The target is signal peptidase I from Candidatus Peribacteria: MNNIFKGNASDTNDYQGWFLGHFLPKDSPMCSSDLEMKWGTAKAGWEREEWAPAIEQQTISILISGECVTVFPDEEVELNKPGDYVIWQNVSHSFRAISDCTLLTIRWPSID

The starting design is a 68-residue minibinder: SEEEMEEFLEKFFKQVKDPKEAKKQLEIVEARIEYLEKNYPGNPEVKREIKLLKRMRHILILTLDFPK

Backbone model:
Amino acid sequence: MNNIFKGNASDTNDYQGWFLGHFLPKDSPMCSSDLEMKWGTAKAGWEREEWAPAIEQQTISILISGECVTVFPDEEVELNKPGDYVIWQNVSHSFRAISDCTLLTIRWPSID
Amino acid sequence: SEEEMEEFLEKFFKQVKDPKEAKKQLEIVEARIEYLEKNYPGNPEVKREIKLLKRMRHILILTLDFPK
Repeated sequence: MNNIFKGNASDTNDYQGWFLGHFLPKDSPMCSSDLEMKWGTAKAGWEREEWAPAIEQQTISILISGECVTVFPDEEVELNKPGDYVIWQNVSHSFRAISDCTLLTIRWPSID
Repeated sequence: SEEEMEEFLEKFFKQVKDPKEAKKQLEIVEARIEYLEKNYPGNPEVKREIKLLKRMRHILILTLDFPK
């Protein structure tokens, strides 16, 4: 059995950019109950119309490129350098892109 | 069966791509879970339905996470 696998997080998949987590096929090396990961992109000016709900899982989003704002009920957090991150839990959030941007989002645990 | 549930959930994940629809469905699913947990504690058939609904809730939350 091969213990090493290569992929590209930006590849199109049936899971909306979520490329690691418990919801992937059970025979995939990317199926995991420990954490879930998403490669996300947005075009400049894009803003969510619907807020994501508060959840007990802990989430970090790390800016790969571009500039954006993560919006919380009581504050906004601008990410404007590669490597900038925001971590949250138990709060709803929204998002807007300042420029074309790419983020890596990691959430744990994956299992519901 | 577990296989039938996984097949349904994969189809469901592929169907729910619109955040506005996902938000609407999430409200319905959460209300259904709350109702079942309150009114039928300990019922084995209800416990299986709640498990499915919680899996659906997770998918809907993933759809609401942004950016795409």

The site combines target strands, carrying Lys38, Phe95 and Arg107, with loops carrying Tyr15, Gln16, Trp18 and Arg48. The binder approaches it with three helices and a C-terminal tail. Every structure and binding effect described here is predicted by computation, not measured. Each mutant is compared with the parent sequence, the best binder design so far, and its mutations are dropped unless it becomes the new parent.

What do L62I and L64Q do in the binder's third helix?

Result: Predicted affinity is lower. Ile62 keeps leucine's contacts with target Trp18 and Phe23. Gln64 still hydrogen-bonds through its backbone to target Arg48 but no longer rests on Ala52 and Pro53, a nonpolar patch that may suit an amide poorly.

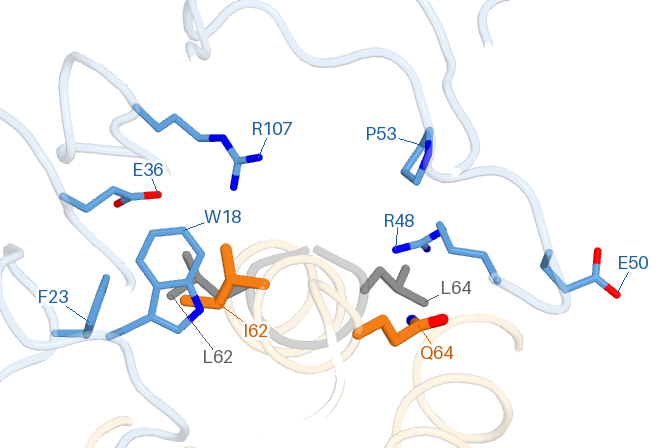
L62I and L64Q near target Trp18, Phe23 and Pro53, with old side chains gray, new ones orange and target residues blue. In every panel, a dashed line is a polar contact in that particular model; the text counts only contacts that most of the models share.

How does a mutant with K20M, R55L and P67E fare?

Result: It is a poorer predicted binder. In the parent, Lys20 touches target Glu50, Arg55 sits near the like-charged target Lys26, and Pro67 lies against target Gly40, Thr41 and Leu103. The mutant cannot be placed reliably, so the responsible mutation is unknown.

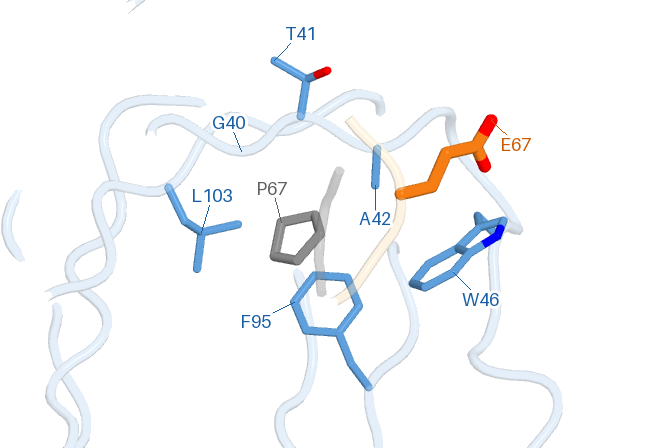
P67E beside target Gly40, Thr41 and Leu103.

What happens with T63V and D65K?

Result: The calculation strongly disfavors the pair. No dependable bound structure emerges. The parent's Thr63 hydrogen-bonds to target Gln16, and its Asp65 forms a salt bridge with target Arg107. Lysine would replace that attraction with repulsion, a plausible cause.

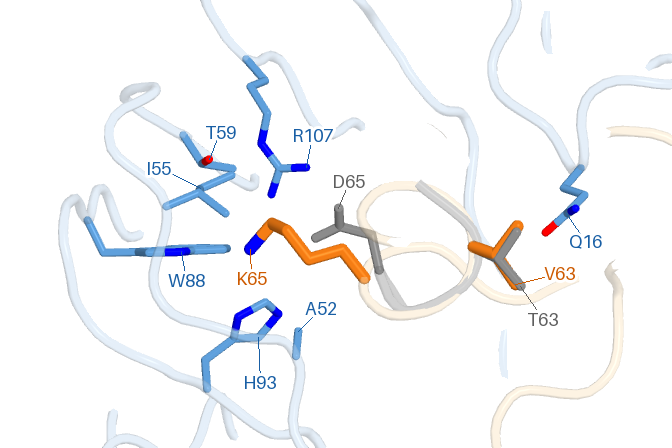
D65K and T63V laid onto the parent's pose, near target Arg107 and Gln16.

Suppose we make R57L and H58L?

Result: Predicted affinity is essentially unchanged. Binder position 57 has no lasting contact either way. Leu58 gives up histidine's hydrogen bond to target Glu36 but stays against His22 and reaches Ile111, perhaps an even trade.

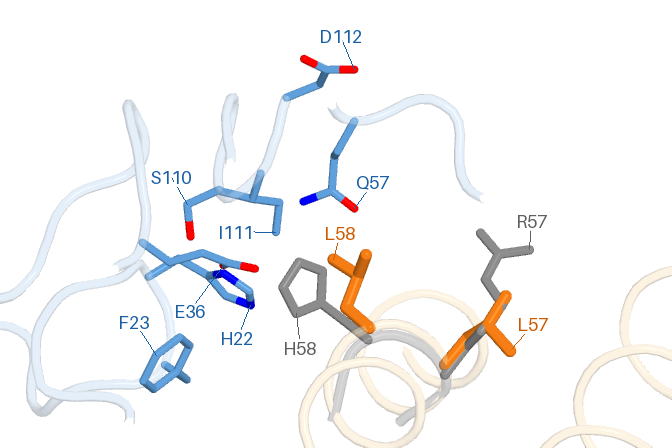
H58L and R57L near target His22, Glu36 and Ile111.

What about L64W, P67A and K68A?

Result: The calculation rates this mutant about level with the parent sequence. Trp64 covers target Ala52 and Pro53 as leucine does. Ala67 and Ala68 lose backbone hydrogen bonds to target Lys38 and Thr41 but touch Trp46 and Thr41, respectively, suggesting that the tail can rearrange.

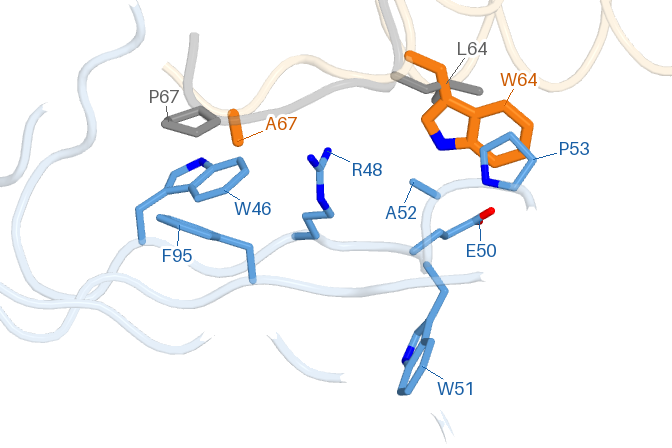
L64W and P67A near target Ala52, Pro53 and Trp46.

In the first helix, what follows from E10L and F13W?

Result: A much stronger binder is expected. Glu10 only grazes target Tyr15, whereas Leu10 settles against both Asp14 and Tyr15. Trp13 keeps phenylalanine's contacts with target Tyr15, Gln16 and Phe23, adding Trp18 and a backbone hydrogen bond to Gln16. Fuller coverage of this aromatic patch probably helps, as may removing an acid near target Asp14. This mutant becomes the parent sequence.

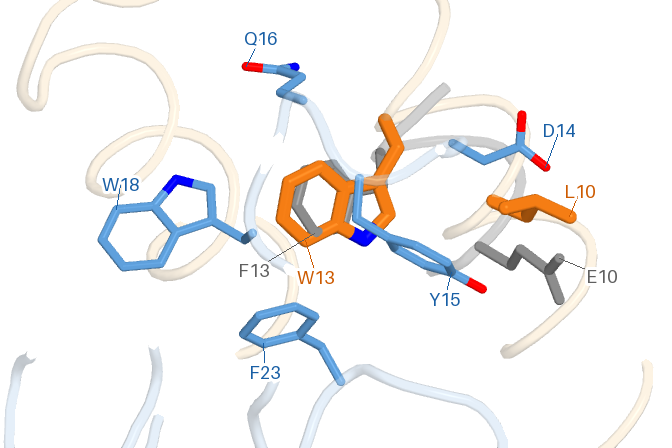
F13W and E10L against target Asp14, Tyr15, Trp18 and Phe23.

Where do K14E and D65R lead?

Result: Predicted affinity is far lower. The model finds no trustworthy placement. Both mutations reverse a charge: binder Lys14 lies against target Asp14, and binder Asp65 pairs with target Arg107. Either could introduce repulsion.

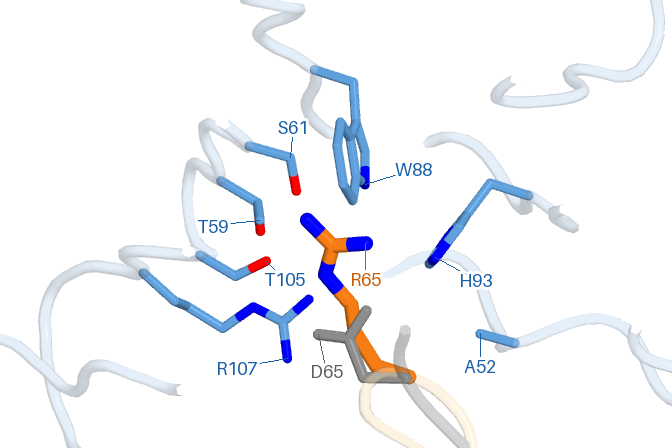
D65R laid onto the parent's pose, near target His93 and Arg107.

How do K17A and P67R compare with the parent?

Result: They give a much poorer predicted binder. Binder position 17 has little contact before or after. Arg67 still touches target Trp46 but loses proline's contact with Phe95 and backbone hydrogen bond to Lys38. A long, positive side chain may fit badly near the target's own lysine and arginines.

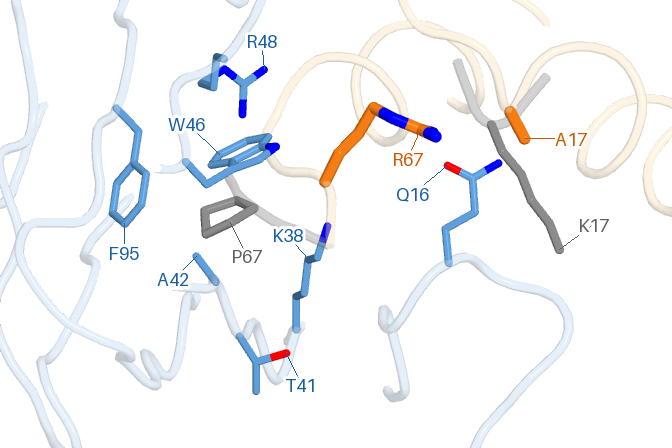
P67R and K17A, with target Lys38, Trp46, Phe95 and Gln16.

What is the effect of L10R, W13F and A22V?

Result: This combination is disfavored by the calculation. Arg10 forms a salt bridge with target Asp14 and stays on Tyr15, Phe13 keeps tryptophan's partners, and position 22 remains off the interface. Binder Thr63 loses its hydrogen bond to target Gln16, but the contacts offer no clear explanation.

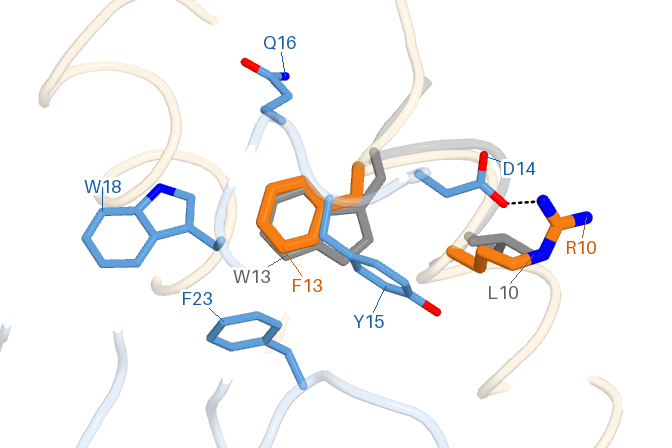
W13F and L10R near target Asp14, Tyr15 and Trp18.

And if we combine W13Y, K54I and L64F?

Result: Binding is expected to be weaker. Tyr13 hydrogen-bonds to the backbone of target Tyr15 but loses Trp18 and the backbone bond to Gln16, which may account for the decline. Ile54 loses lysine's marginal contact with target Asp112, while Phe64 keeps target Ala52 and Pro53 and adds Glu50.

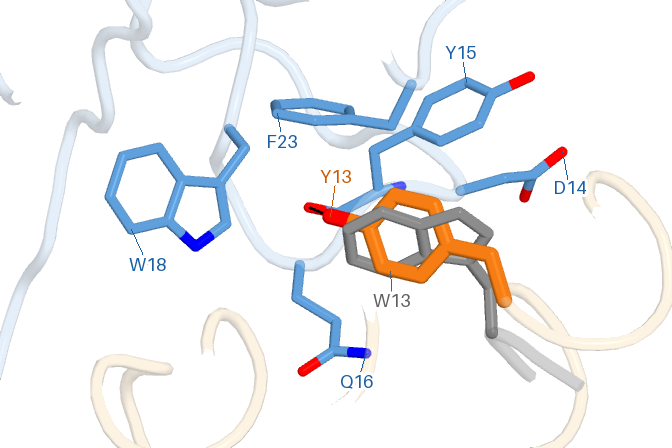
W13Y among target Tyr15, Gln16, Trp18 and Phe23.

What comes of E2I and L64A?

Result: Predicted affinity is sharply lower. Binder position 2 is peripheral in both versions. Ala64 keeps the backbone bond to target Arg48 but leaves Ala52 and Pro53 uncovered. As with glutamine, losing that packing is the likely cost.

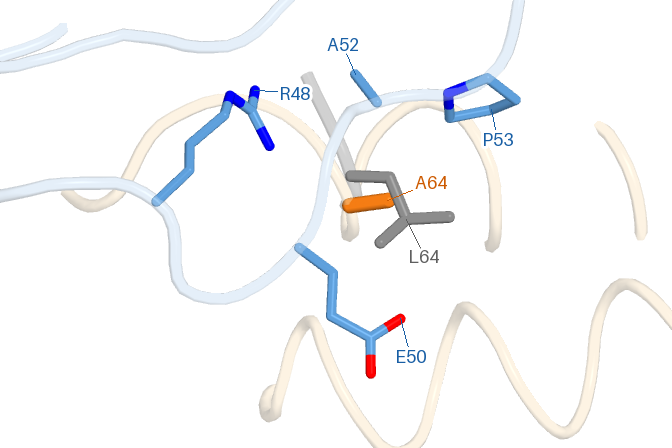
L64A beside target Arg48, Ala52 and Pro53.

In the tail, how do D65F and K68R behave?

Result: The pair is favored by the calculation. Phe65 forfeits the salt bridge to target Arg107 but nestles among Trp18, Thr59, Trp88, His93, Thr105 and Arg107, so broad packing apparently can replace charge pairing. Where lysine makes only glancing contacts, Arg68 reaches target Gln16 and Gly17 and forms a backbone hydrogen bond to Thr41. Both mutations enter the parent sequence.

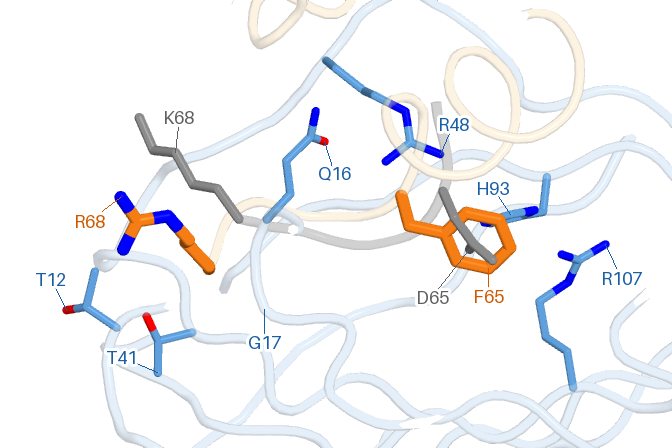
D65F and K68R with target His93, Arg107, Gln16 and Thr41.

What if the tail takes F65Q, F66W and P67A?

Result: The mutant is a far poorer predicted binder. Of the phenylalanine's packing partners on the target, Gln65 keeps only Trp18, and it has no charge to pair with Arg107. Trp66 holds much of its predecessor's position on target Lys38, Phe95 and Leu103, while Ala67 loses its backbone bond to target Thr41. The vacated pocket at binder position 65 is a reasonable suspect.

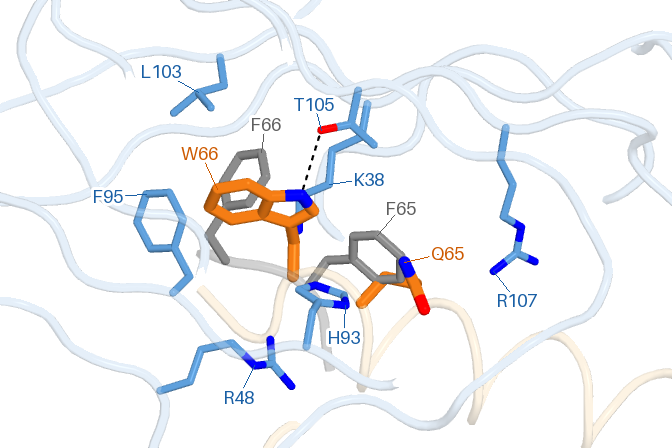
F66W and F65Q near target Lys38, Phe95 and Arg107.

Back on the third helix, what do H58Y and T63Q bring?

Result: A much weaker binder is expected. Tyr58 touches more of the target than histidine does and hydrogen-bonds to Glu36 and Gln57, though no longer to the Ile111 backbone. Gln63 loses threonine's hydrogen bond and close fit with target Gln16. The second helix also loses contact with target Trp51 and Pro53, so the larger side chains may displace the binder.

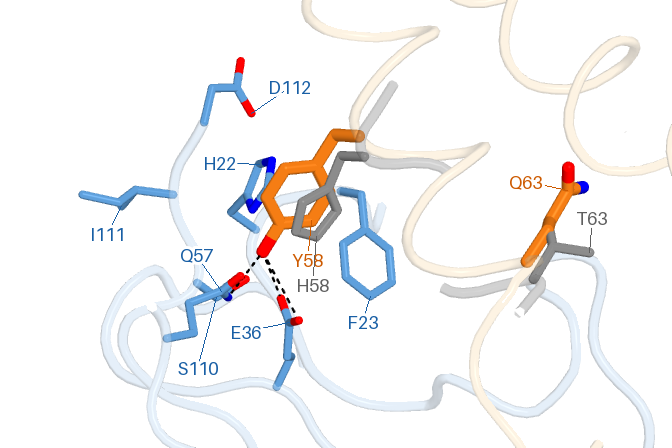
H58Y and T63Q, with target His22, Glu36 and Gln57.

How does the calculation treat T63V, F65D and F66P?

Result: Predicted affinity is higher. Val63 stays against target Gln16 without a hydrogen bond. Asp65 trades aromatic packing for salt bridges to target Lys38 and Arg107 and a hydrogen bond to His93. Phe66 lies toward target Gly40 and Leu103, whereas Pro66 sits among Trp46, Arg48, His93, Ser94 and Phe95, and its rigid ring may help position the aspartate. All three carry forward. Valine's presence here also suggests that D65K drove the earlier loss with T63V.

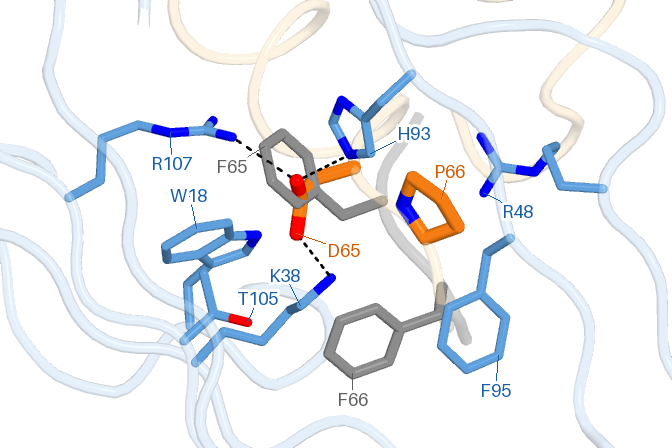
F65D and F66P among target Lys38, His93, Phe95 and Arg107.

What do L26I, K54R and P66G do?

Result: They are heavily disfavored by the calculation. Ile26 loses leucine's contact with target Pro53, and position 54 still only brushes target Asp112. Gly66 scarcely meets the pocket that proline fills, and binder Asp65 loses its salt bridge to target Lys38. A smaller, more flexible residue plausibly loosens the tail.

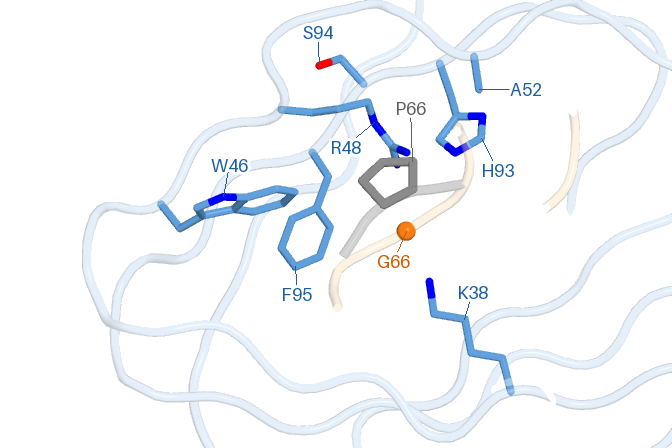
P66G near target Trp46, His93 and Phe95.

What should we expect from L10F, R57K and D65N?

Result: This is a much poorer predicted binder. Phe10 keeps leucine's contacts with target Asp14 and Tyr15, and position 57 stays clear of the target. Asn65 resembles aspartate in shape but is neutral, and it loses the salt bridges and shifts toward target Pro53 and Ile55. The missing charge is the likeliest cause.

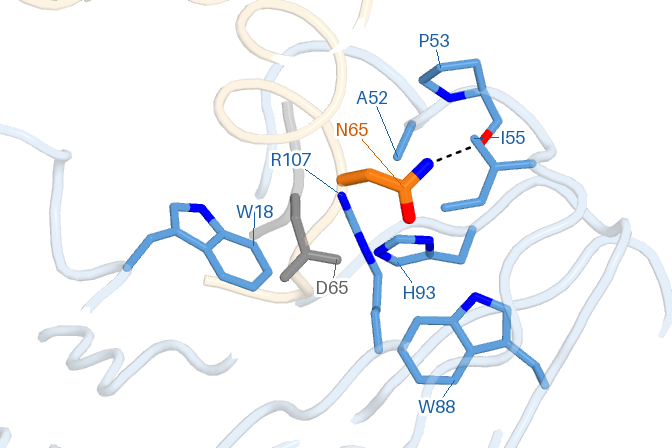
D65N near target Pro53, Ile55 and Arg107.

The best design overall carries E10L, F13W, T63V, F66P and K68R, with Asp65 restored. Its predicted affinity is far higher than the starting design's, and its interface is modelled with confidence.

Its sequence is: SEEEMEEFLLKFWKQVKDPKEAKKQLEIVEARIEYLEKNYPGNPEVKREIKLLKRMRHILILVLDPPR

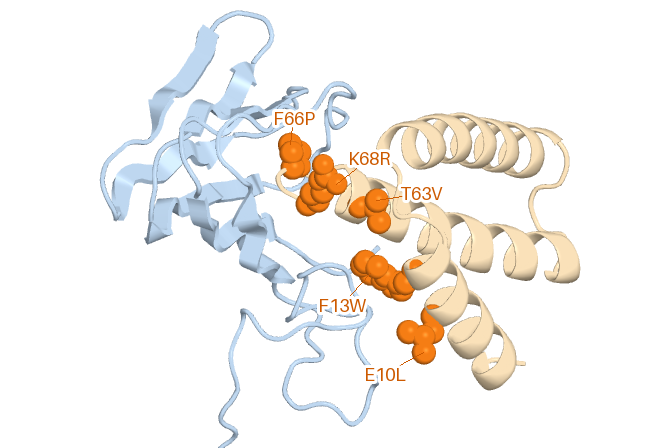
The final complex, with the target pale blue, the binder pale orange and side chains that differ from the start as orange spheres.

What, then, does this target want? The predictions favor Leu10 and Trp13 on the binder's first helix, covering the target's patch around Tyr15, Trp18 and Phe23. On the third helix they favor Leu62 against that same patch, a compact threonine or valine at 63 beside target Gln16, and a sizable nonpolar residue such as leucine at 64 over target Pro53. Histidine or leucine serves at 58.

In the tail, they favor aspartate at 65, paired with target Lys38 and Arg107 and followed by prolines at 66 and 67. Phenylalanine at 65 offers an alternative based on packing. They weigh against positive charges or neutral amides at 65, glycine at 66, long charged side chains at 67, and alanine or glutamine at 64. Because these mutations were all tried in combinations, each preference at a single position remains an inference.